# Substitutions in a minibinder directed at an FMN-binding flavin reductase domain protein

A helical tryptophan, flanked by leucines and followed by a serine-bearing loop, was the most distinctive residue of the site on the target, an FMN-binding flavin reductase domain protein from Desulfurococcaceae. All structures and outcomes described here were computed, and none was tested experimentally.

Target sequence: MPARPYRLLYPLRTYLITSGSYPEEYNVMTADWVTVVSSQPFYVAVSIAPERYTYRLVKKHGEFVVAVPSWELLREVWLAGSLSGPAKLRELRLTFERGRRVKAPVIREAVANLECRVLESKLYGDHELFIGEVVYTHHTPRAYDDLTPRPDLKVILHLSGNMFLSNETVVTSV

Starting minibinder, 64 residues: SLEEEVAAMSKAELRRAMQEAIDETDFDIENGEAEGMTPEQRREFELLIYQRLRLGDDLLSPRR

A model of the two together, with the target as the first chain:
Amino acid sequence: MPARPYRLLYPLRTYLITSGSYPEEYNVMTADWVTVVSSQPFYVAVSIAPERYTYRLVKKHGEFVVAVPSWELLREVWLAGSLSGPAKLRELRLTFERGRRVKAPVIREAVANLECRVLESKLYGDHELFIGEVVYTHHTPRAYDDLTPRPDLKVILHLSGNMFLSNETVVTSV
Amino acid sequence: SLEEEVAAMSKAELRRAMQEAIDETDFDIENGEAEGMTPEQRREFELLIYQRLRLGDDLLSPRR
Repeated sequence: MPARPYRLLYPLRTYLITSGSYPEEYNVMTADWVTVVSSQPFYVAVSIAPERYTYRLVKKHGEFVVAVPSWELLREVWLAGSLSGPAKLRELRLTFERGRRVKAPVIREAVANLECRVLESKLYGDHELFIGEVVYTHHTPRAYDDLTPRPDLKVILHLSGNMFLSNETVVTSV
Repeated sequence: SLEEEVAAMSKAELRRAMQEAIDETDFDIENGEAEGMTPEQRREFELLIYQRLRLGDDLLSPRR
């Protein structure tokens, strides 16, 4: 078995996950293990290791935000994933604001924010899978046309370690 | 001290030291935290990051 065999499913799109109660106690972390699990109701899943500070905040508050970065936020994605503890928040060029329906913060610079309430969670090996009901969404029209990502939207794809790439902007229909 | 050594490094030295730390460990980012480093390696790695930030380094470089 290779040293991180889950990398065979990469590249994955990278997100920022916020948690806690803004502004009193909150965090942001970098996460690749995020997916849609239901369209109606709108449910997402996020896998979080119990050792993460974000894990404690999500367990405590029962809420999180999936913030969707564009390539413009690569520096912040790197820093949020490379640094630990609350001191990192001072180094992030991110504007946090309290969510509309949750206390966890949204990120203004993200192209979309999905405000989630935890429905349930279960430990699977070394990560707990959190199922969140999306209770509010916001997106920028600069990145979406009627919820279709615009062709010039550049996303963050994680390869491994400190290596990331973005998509081409050429659209192909089949 | 480690702090004194890091504070004396140029931007180029810091970039090399960070890449060496990544290459010499089983480094990865997994759910908001650097993995594959001992606590001592983690402390040095974070010092390098913070010093690069203090010097206004952009932190990003294309892979060759």

In the starting model, binder F27 and F45 rested against that tryptophan, W78. The binder's acidic central loop formed salt bridges with target R4, R7 and R52, while its third helix ran along target L79, L83, S84 and E91. Each trial was made from, and compared with, the best design so far, termed the reference.

## Trial 1: L53→V/R63→L

L53→V/R63→L left predicted affinity essentially unchanged and was not retained. In the third helix, the shorter valine kept leucine's contact with target E91 but no longer reached L79. In the tail, arginine had lain against target M163, whereas leucine only grazed N162. Neither lost contact appeared essential.

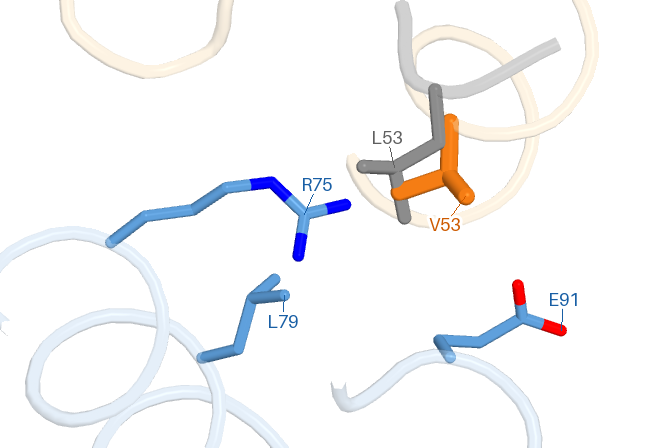
L53→V beside target R75, L79 and E91, with the old side chain gray, the new one orange and target residues blue. Only one of the repeated predictions is pictured each time, with dashes for its possible hydrogen bonds; a bond that most other predictions lack is treated as absent in the text.

## Trial 2: E35→L/E46→S

E35→L/E46→S produced a large predicted loss. Loop residue E35 had formed a salt bridge with target R52, and E46, in the third helix, had touched target L83 and hydrogen-bonded to the S84 backbone. Both carboxylates were removed, and the variant could not be placed reliably, so their contributions remained unresolved.

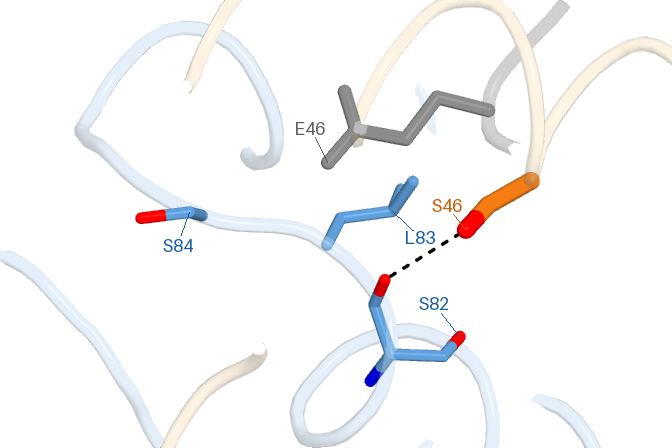
E46→S with target S82, L83 and S84.

## Trial 3: Q19→S/N31→Q

With Q19→S/N31→Q, predicted affinity held about level, and the reference stood. In the second helix, serine lacked glutamine's hydrogen bond to target N162. In the loop, Q31 kept a backbone hydrogen bond to target R52 but traded asparagine's bond to the S47 backbone for contact with H127.

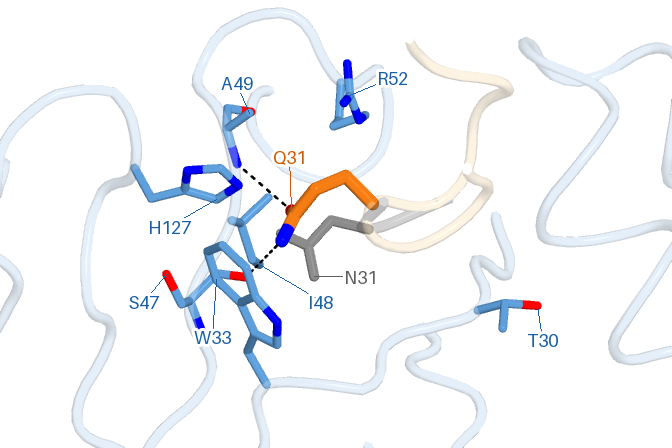
N31→Q among target W33, S47, R52 and H127.

## Trial 4: E33→R/R42→K

E33→R/R42→K gave a better predicted binder, which became the reference. The charge reversal in the loop replaced a salt bridge to target R52 with packing against the acidic E51. In the third helix, lysine preserved arginine's hydrogen bond to target S84 and added one to the S82 backbone. The binder also shifted, bringing its I22 onto target W78 and its D26 into a salt bridge with R7. Either substitution, or both, could have been responsible.

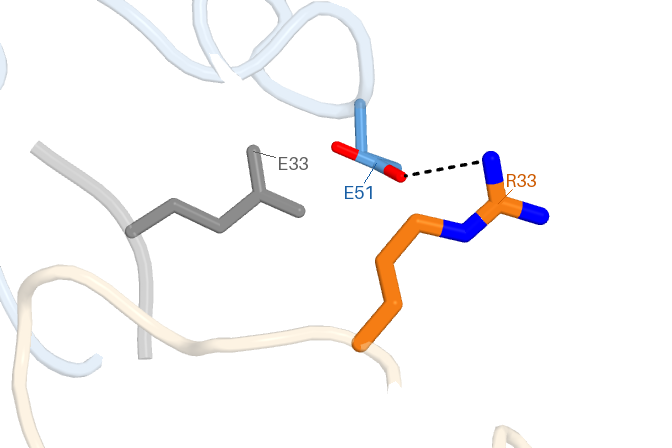
E33→R near target E51, with the old binder superimposed on the new pose.

## Trial 5: E46→L/Y50→H

Predicted affinity fell sharply with E46→L/Y50→H. In the reference's third helix, E46 had hydrogen-bonded to the backbone and side chain of target S84, and Y50 had spanned target L83 and E91. No dependable complex emerged, but leucine's lack of hydrogen-bonding groups and histidine's smaller ring were both plausible causes.

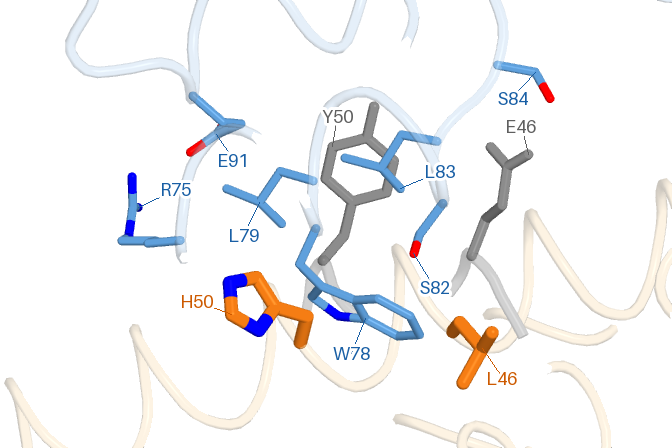
E46→L/Y50→H overlaid on the earlier pose, beside target L83, S84 and E91.

## Trial 6: F27→D/Y50→I

F27→D/Y50→I was expected to reduce affinity greatly. The loop phenylalanine had covered target W78 and S82, whereas aspartate only skimmed R4, R7 and G161. Because isoleucine kept tyrosine's contacts with target L83 and E91, the missing ring against W78 offered the more visible explanation, although it was not isolated.

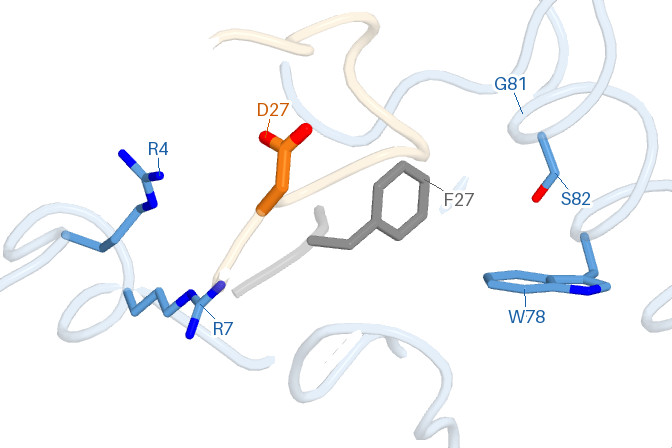
F27→D with target R4, R7, W78 and S82.

## Trial 7: Q19→Y/R33→V

Q19→Y/R33→V yielded a much poorer predicted binder. Glutamine's hydrogen bond to target N162 and arginine's contact with E51 disappeared, and neither replacement found a stable partner. The binder moved, losing backbone hydrogen bonds to target R4. Since trial 3 had tolerated losing the N162 bond, the valine or the bulk of tyrosine seemed likelier causes.

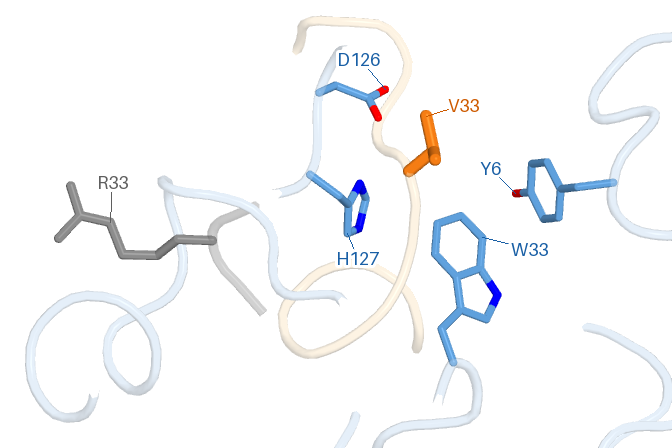
R33→V with target Y6, W33, D126 and H127, the old binder superimposed on the new pose.

## Trial 8: E35→S/E46→Q

A large predicted loss followed E35→S/E46→Q. Binder E35 had by now paired with target R4, while E46 engaged L83 and S84. The variant's position was uncertain. Glutamine preserves glutamate's size but accepts hydrogen bonds less strongly, so the target's S84 region may have preferred a carboxylate.

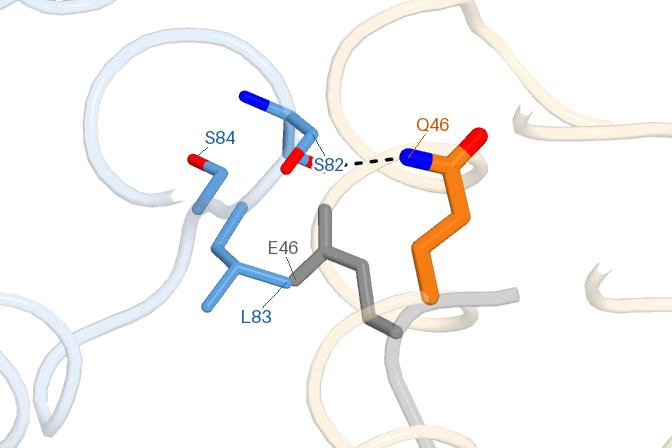
E46→Q beside target S82, L83 and S84.

## Trial 9: E30→P/E46→S

With E30→P/E46→S, predicted affinity fell steeply. Loop residue E30 had lain against target D32 and W33 and hydrogen-bonded to D32 and H127. No binding mode was established for the variant. Proline may have distorted the loop, and serine may have been too short to reproduce glutamate's bonds to target S84.

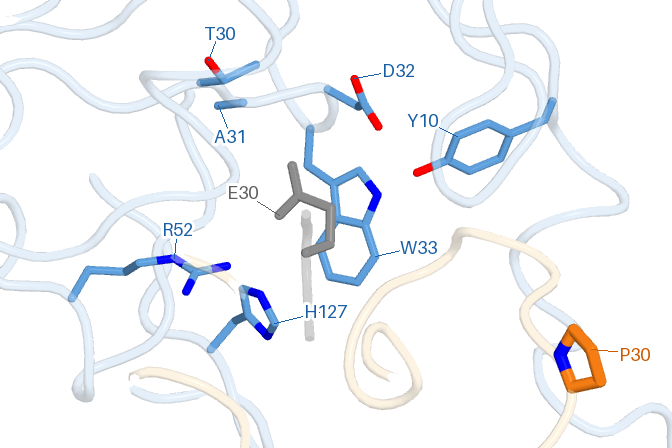
E30→P overlaid on the earlier pose, among target D32, W33 and H127.

## Trial 10: E46→Y/Y50→I

E46→Y/Y50→I made a far poorer predicted binder. Both original residues had leaned on target L83 from successive helical turns. A bulky tyrosine may have fitted badly where glutamate met target S84, but the modelled complex was too uncertain to show this.

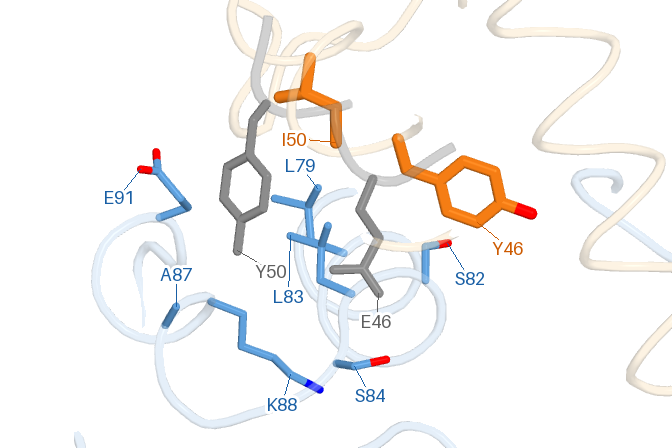
E46→Y/Y50→I overlaid on the earlier pose, with target L83, S84, K88 and E91.

## Trial 11: M18→I/E35→G

Predicted affinity rose with M18→I/E35→G, and both substitutions were carried forward. M18, in the second helix, had only brushed target W78, and E35 had formed a salt bridge and a backbone hydrogen bond with R4. Neither replacement touched the target consistently. Elsewhere, binder N31 settled against target R4, E46 packed against S84, and Y50 hydrogen-bonded to the K88 backbone. The benefit was presumably indirect, through glycine's backbone freedom or altered packing within the binder.

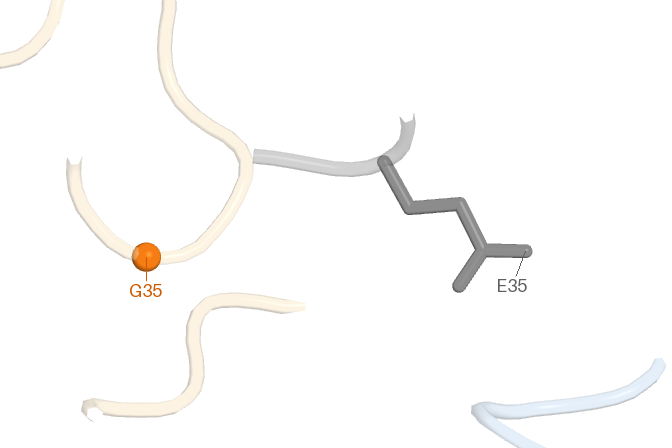
E35→G, with the old binder superimposed on the new pose and no target residue near enough to draw.

## Trial 12: L59→K/R63→E

L59→K/R63→E made no appreciable difference to predicted affinity and was not adopted. In the tail, lysine gave up leucine's contact with target L79, while position 63 stayed disengaged. A new salt bridge between binder D58 and target R75 may have compensated.

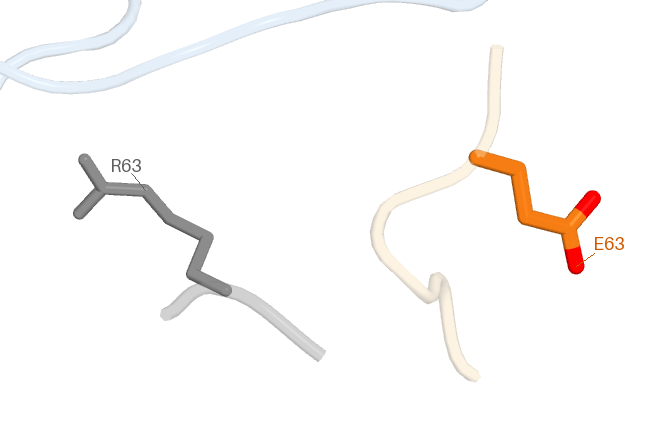
R63→E, with the old binder superimposed on the new pose and no target residue within drawing range.

## Trial 13: E30→P/Y50→R

E30→P/Y50→R brought a large predicted loss. The binder shifted, and proline made only glancing contact with target R4 in place of glutamate's network with D32, W33 and H127. Arginine kept tyrosine's contact with target L83 but engaged S82 instead of K88 and E91. The new interactions apparently did not make up for the old.

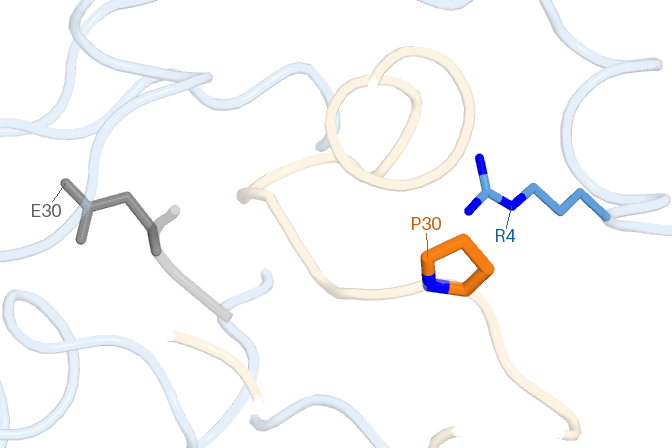
E30→P near target R4, with the old binder superimposed on the new pose.

## Trial 14: I22→M/L59→Q

I22→M/L59→Q was expected to reduce affinity. In the second helix, methionine retained isoleucine's contacts with target W78 and N162 and added G161, while glutamine in the tail let go of L79. As trial 12 had tolerated losing that L79 contact, the longer, more flexible methionine may have unsettled the nearby loop, where binder E30 lost a hydrogen bond to target H127.

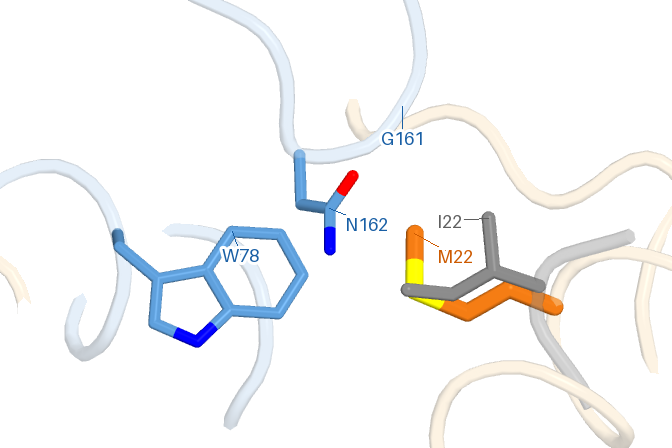
I22→M with target W78, G161 and N162.

## Trial 15: I22→E/E30→Y

Predicted affinity fell far below that of the reference with I22→E/E30→Y. Glutamate scarcely reached isoleucine's partners, target W78 and N162, and tyrosine exchanged the hydrogen bonds to D32 and H127 for marginal contacts. A charge probably suited the tryptophan surface poorly, and a large ring may have been equally out of place among the polar groups.

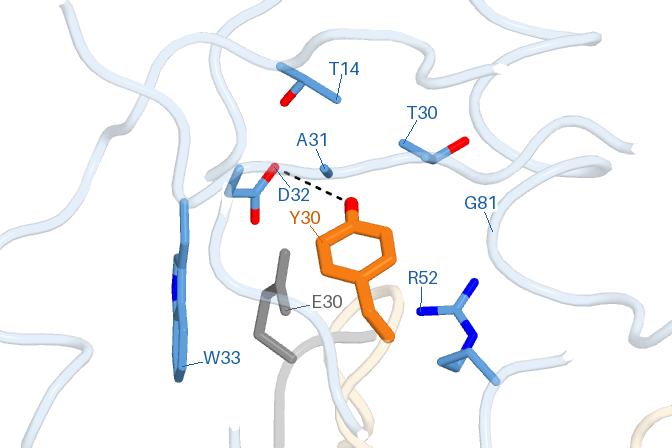
E30→Y among target T30, D32, W33 and R52.

## Trial 16: T25→D/I29→Y

T25→D/I29→Y gave a poorer predicted binder. At the end of the second helix, aspartate lost threonine's backbone hydrogen bond to target R4. In the loop, tyrosine kept isoleucine's contacts with target T30, G81 and H158, adding F164 and a backbone hydrogen bond to R52. However, binder E30 lost a bond to target H127, so the extra bulk may have disturbed its neighbour.

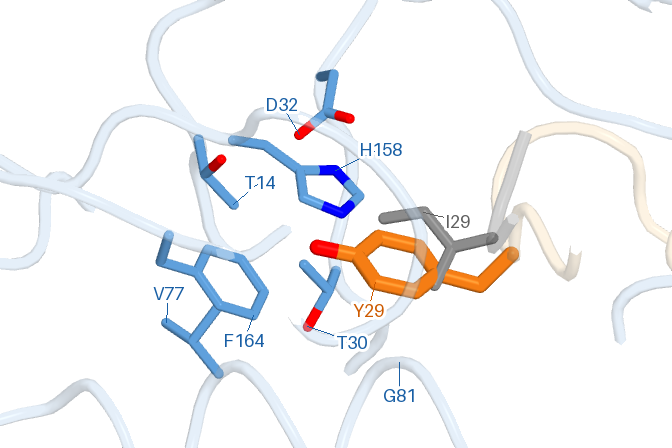
I29→Y with target T30, G81, H158 and F164.

## Trial 17: D26→W/N31→Y

D26→W/N31→Y led to a large predicted loss. Both loop residues had hydrogen-bonded to target R4, and D26 had formed salt bridges with R4 and R7. The variant had no trustworthy placement, but large aromatics were probably poor substitutes for small polar partners of these arginines.

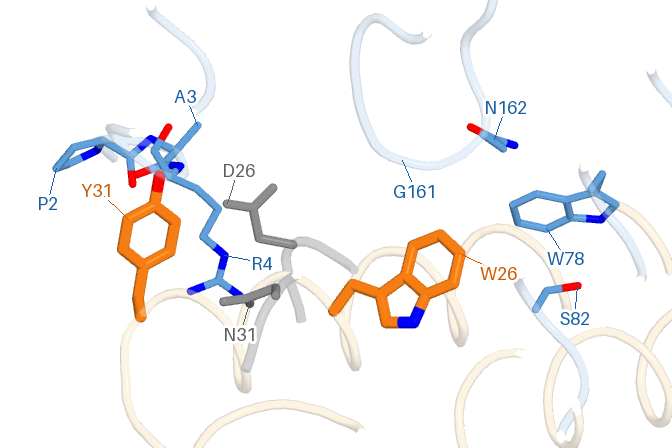
D26→W/N31→Y overlaid on the earlier pose, near target R4, W78 and N162.

## Trial 18: E30→T/E46→R

E30→T/E46→R was expected to reduce affinity severely. Threonine still hydrogen-bonded to target D32 but lacked glutamate's contacts with W33 and H127. Arginine lay against target L83 and S84 without glutamate's hydrogen bonds, and binder K42 lost its own bonds to S82 and S84, perhaps repelled by the new positive charge.

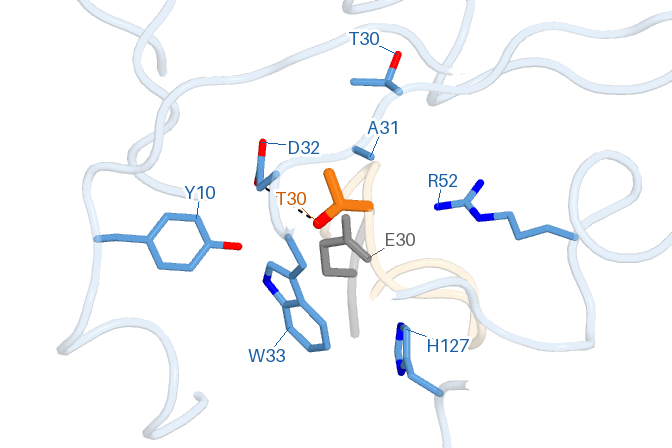
E30→T beside target A31, D32, W33 and H127.

## The design carrying M18→I/E33→R/E35→G/R42→K

The best design came from trial 11 and included the substitutions of trial 4. It was a far better predicted binder than the starting design, and its interface was modelled with confidence.

Final sequence: SLEEEVAAMSKAELRRAIQEAIDETDFDIENGRAGGMTPEQKREFELLIYQRLRLGDDLLSPRR

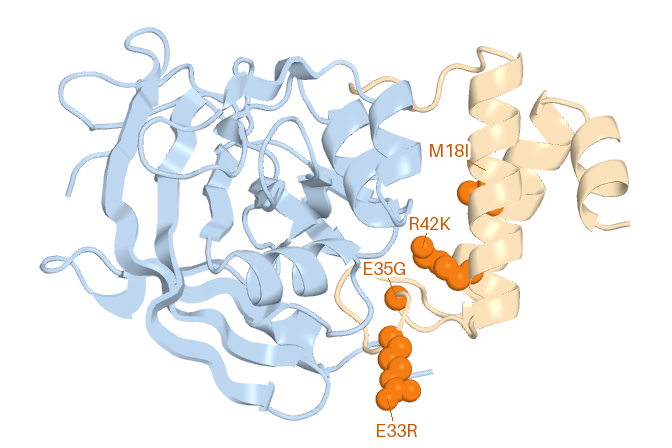
The final complex, with the target pale blue, the binder pale orange and side chains differing from the start as orange spheres.

## What the predictions favored

Because substitutions came in pairs, the preferences at single positions remained inferences. Along the target's S82 to E91 segment, the predictions favored a hydrogen-bonding glutamate at binder position 46, supported by K42 and the aromatic Y50. Every variant that replaced E46 or Y50 showed a large predicted loss. Around target W78, they favored the binder's hydrophobic I22, F27 and F45.

In the binder's central loop, the preferred residues were an acidic D26 facing target R4 and R7, a small polar N31 beside R4, a compact hydrophobic I29 against G81 and H158, and R33 near E51. Binder E30 was also favored, apparently for its hydrogen bonds, despite the like charge of target D32. Binder position 35 needed no side chain, and the tail tolerated charges at positions 59 and 63.

The predictions argued against acidic residues facing target W78, proline at binder position 30, added aromatic bulk in the central loop, and any loss of the carboxylate facing target S84.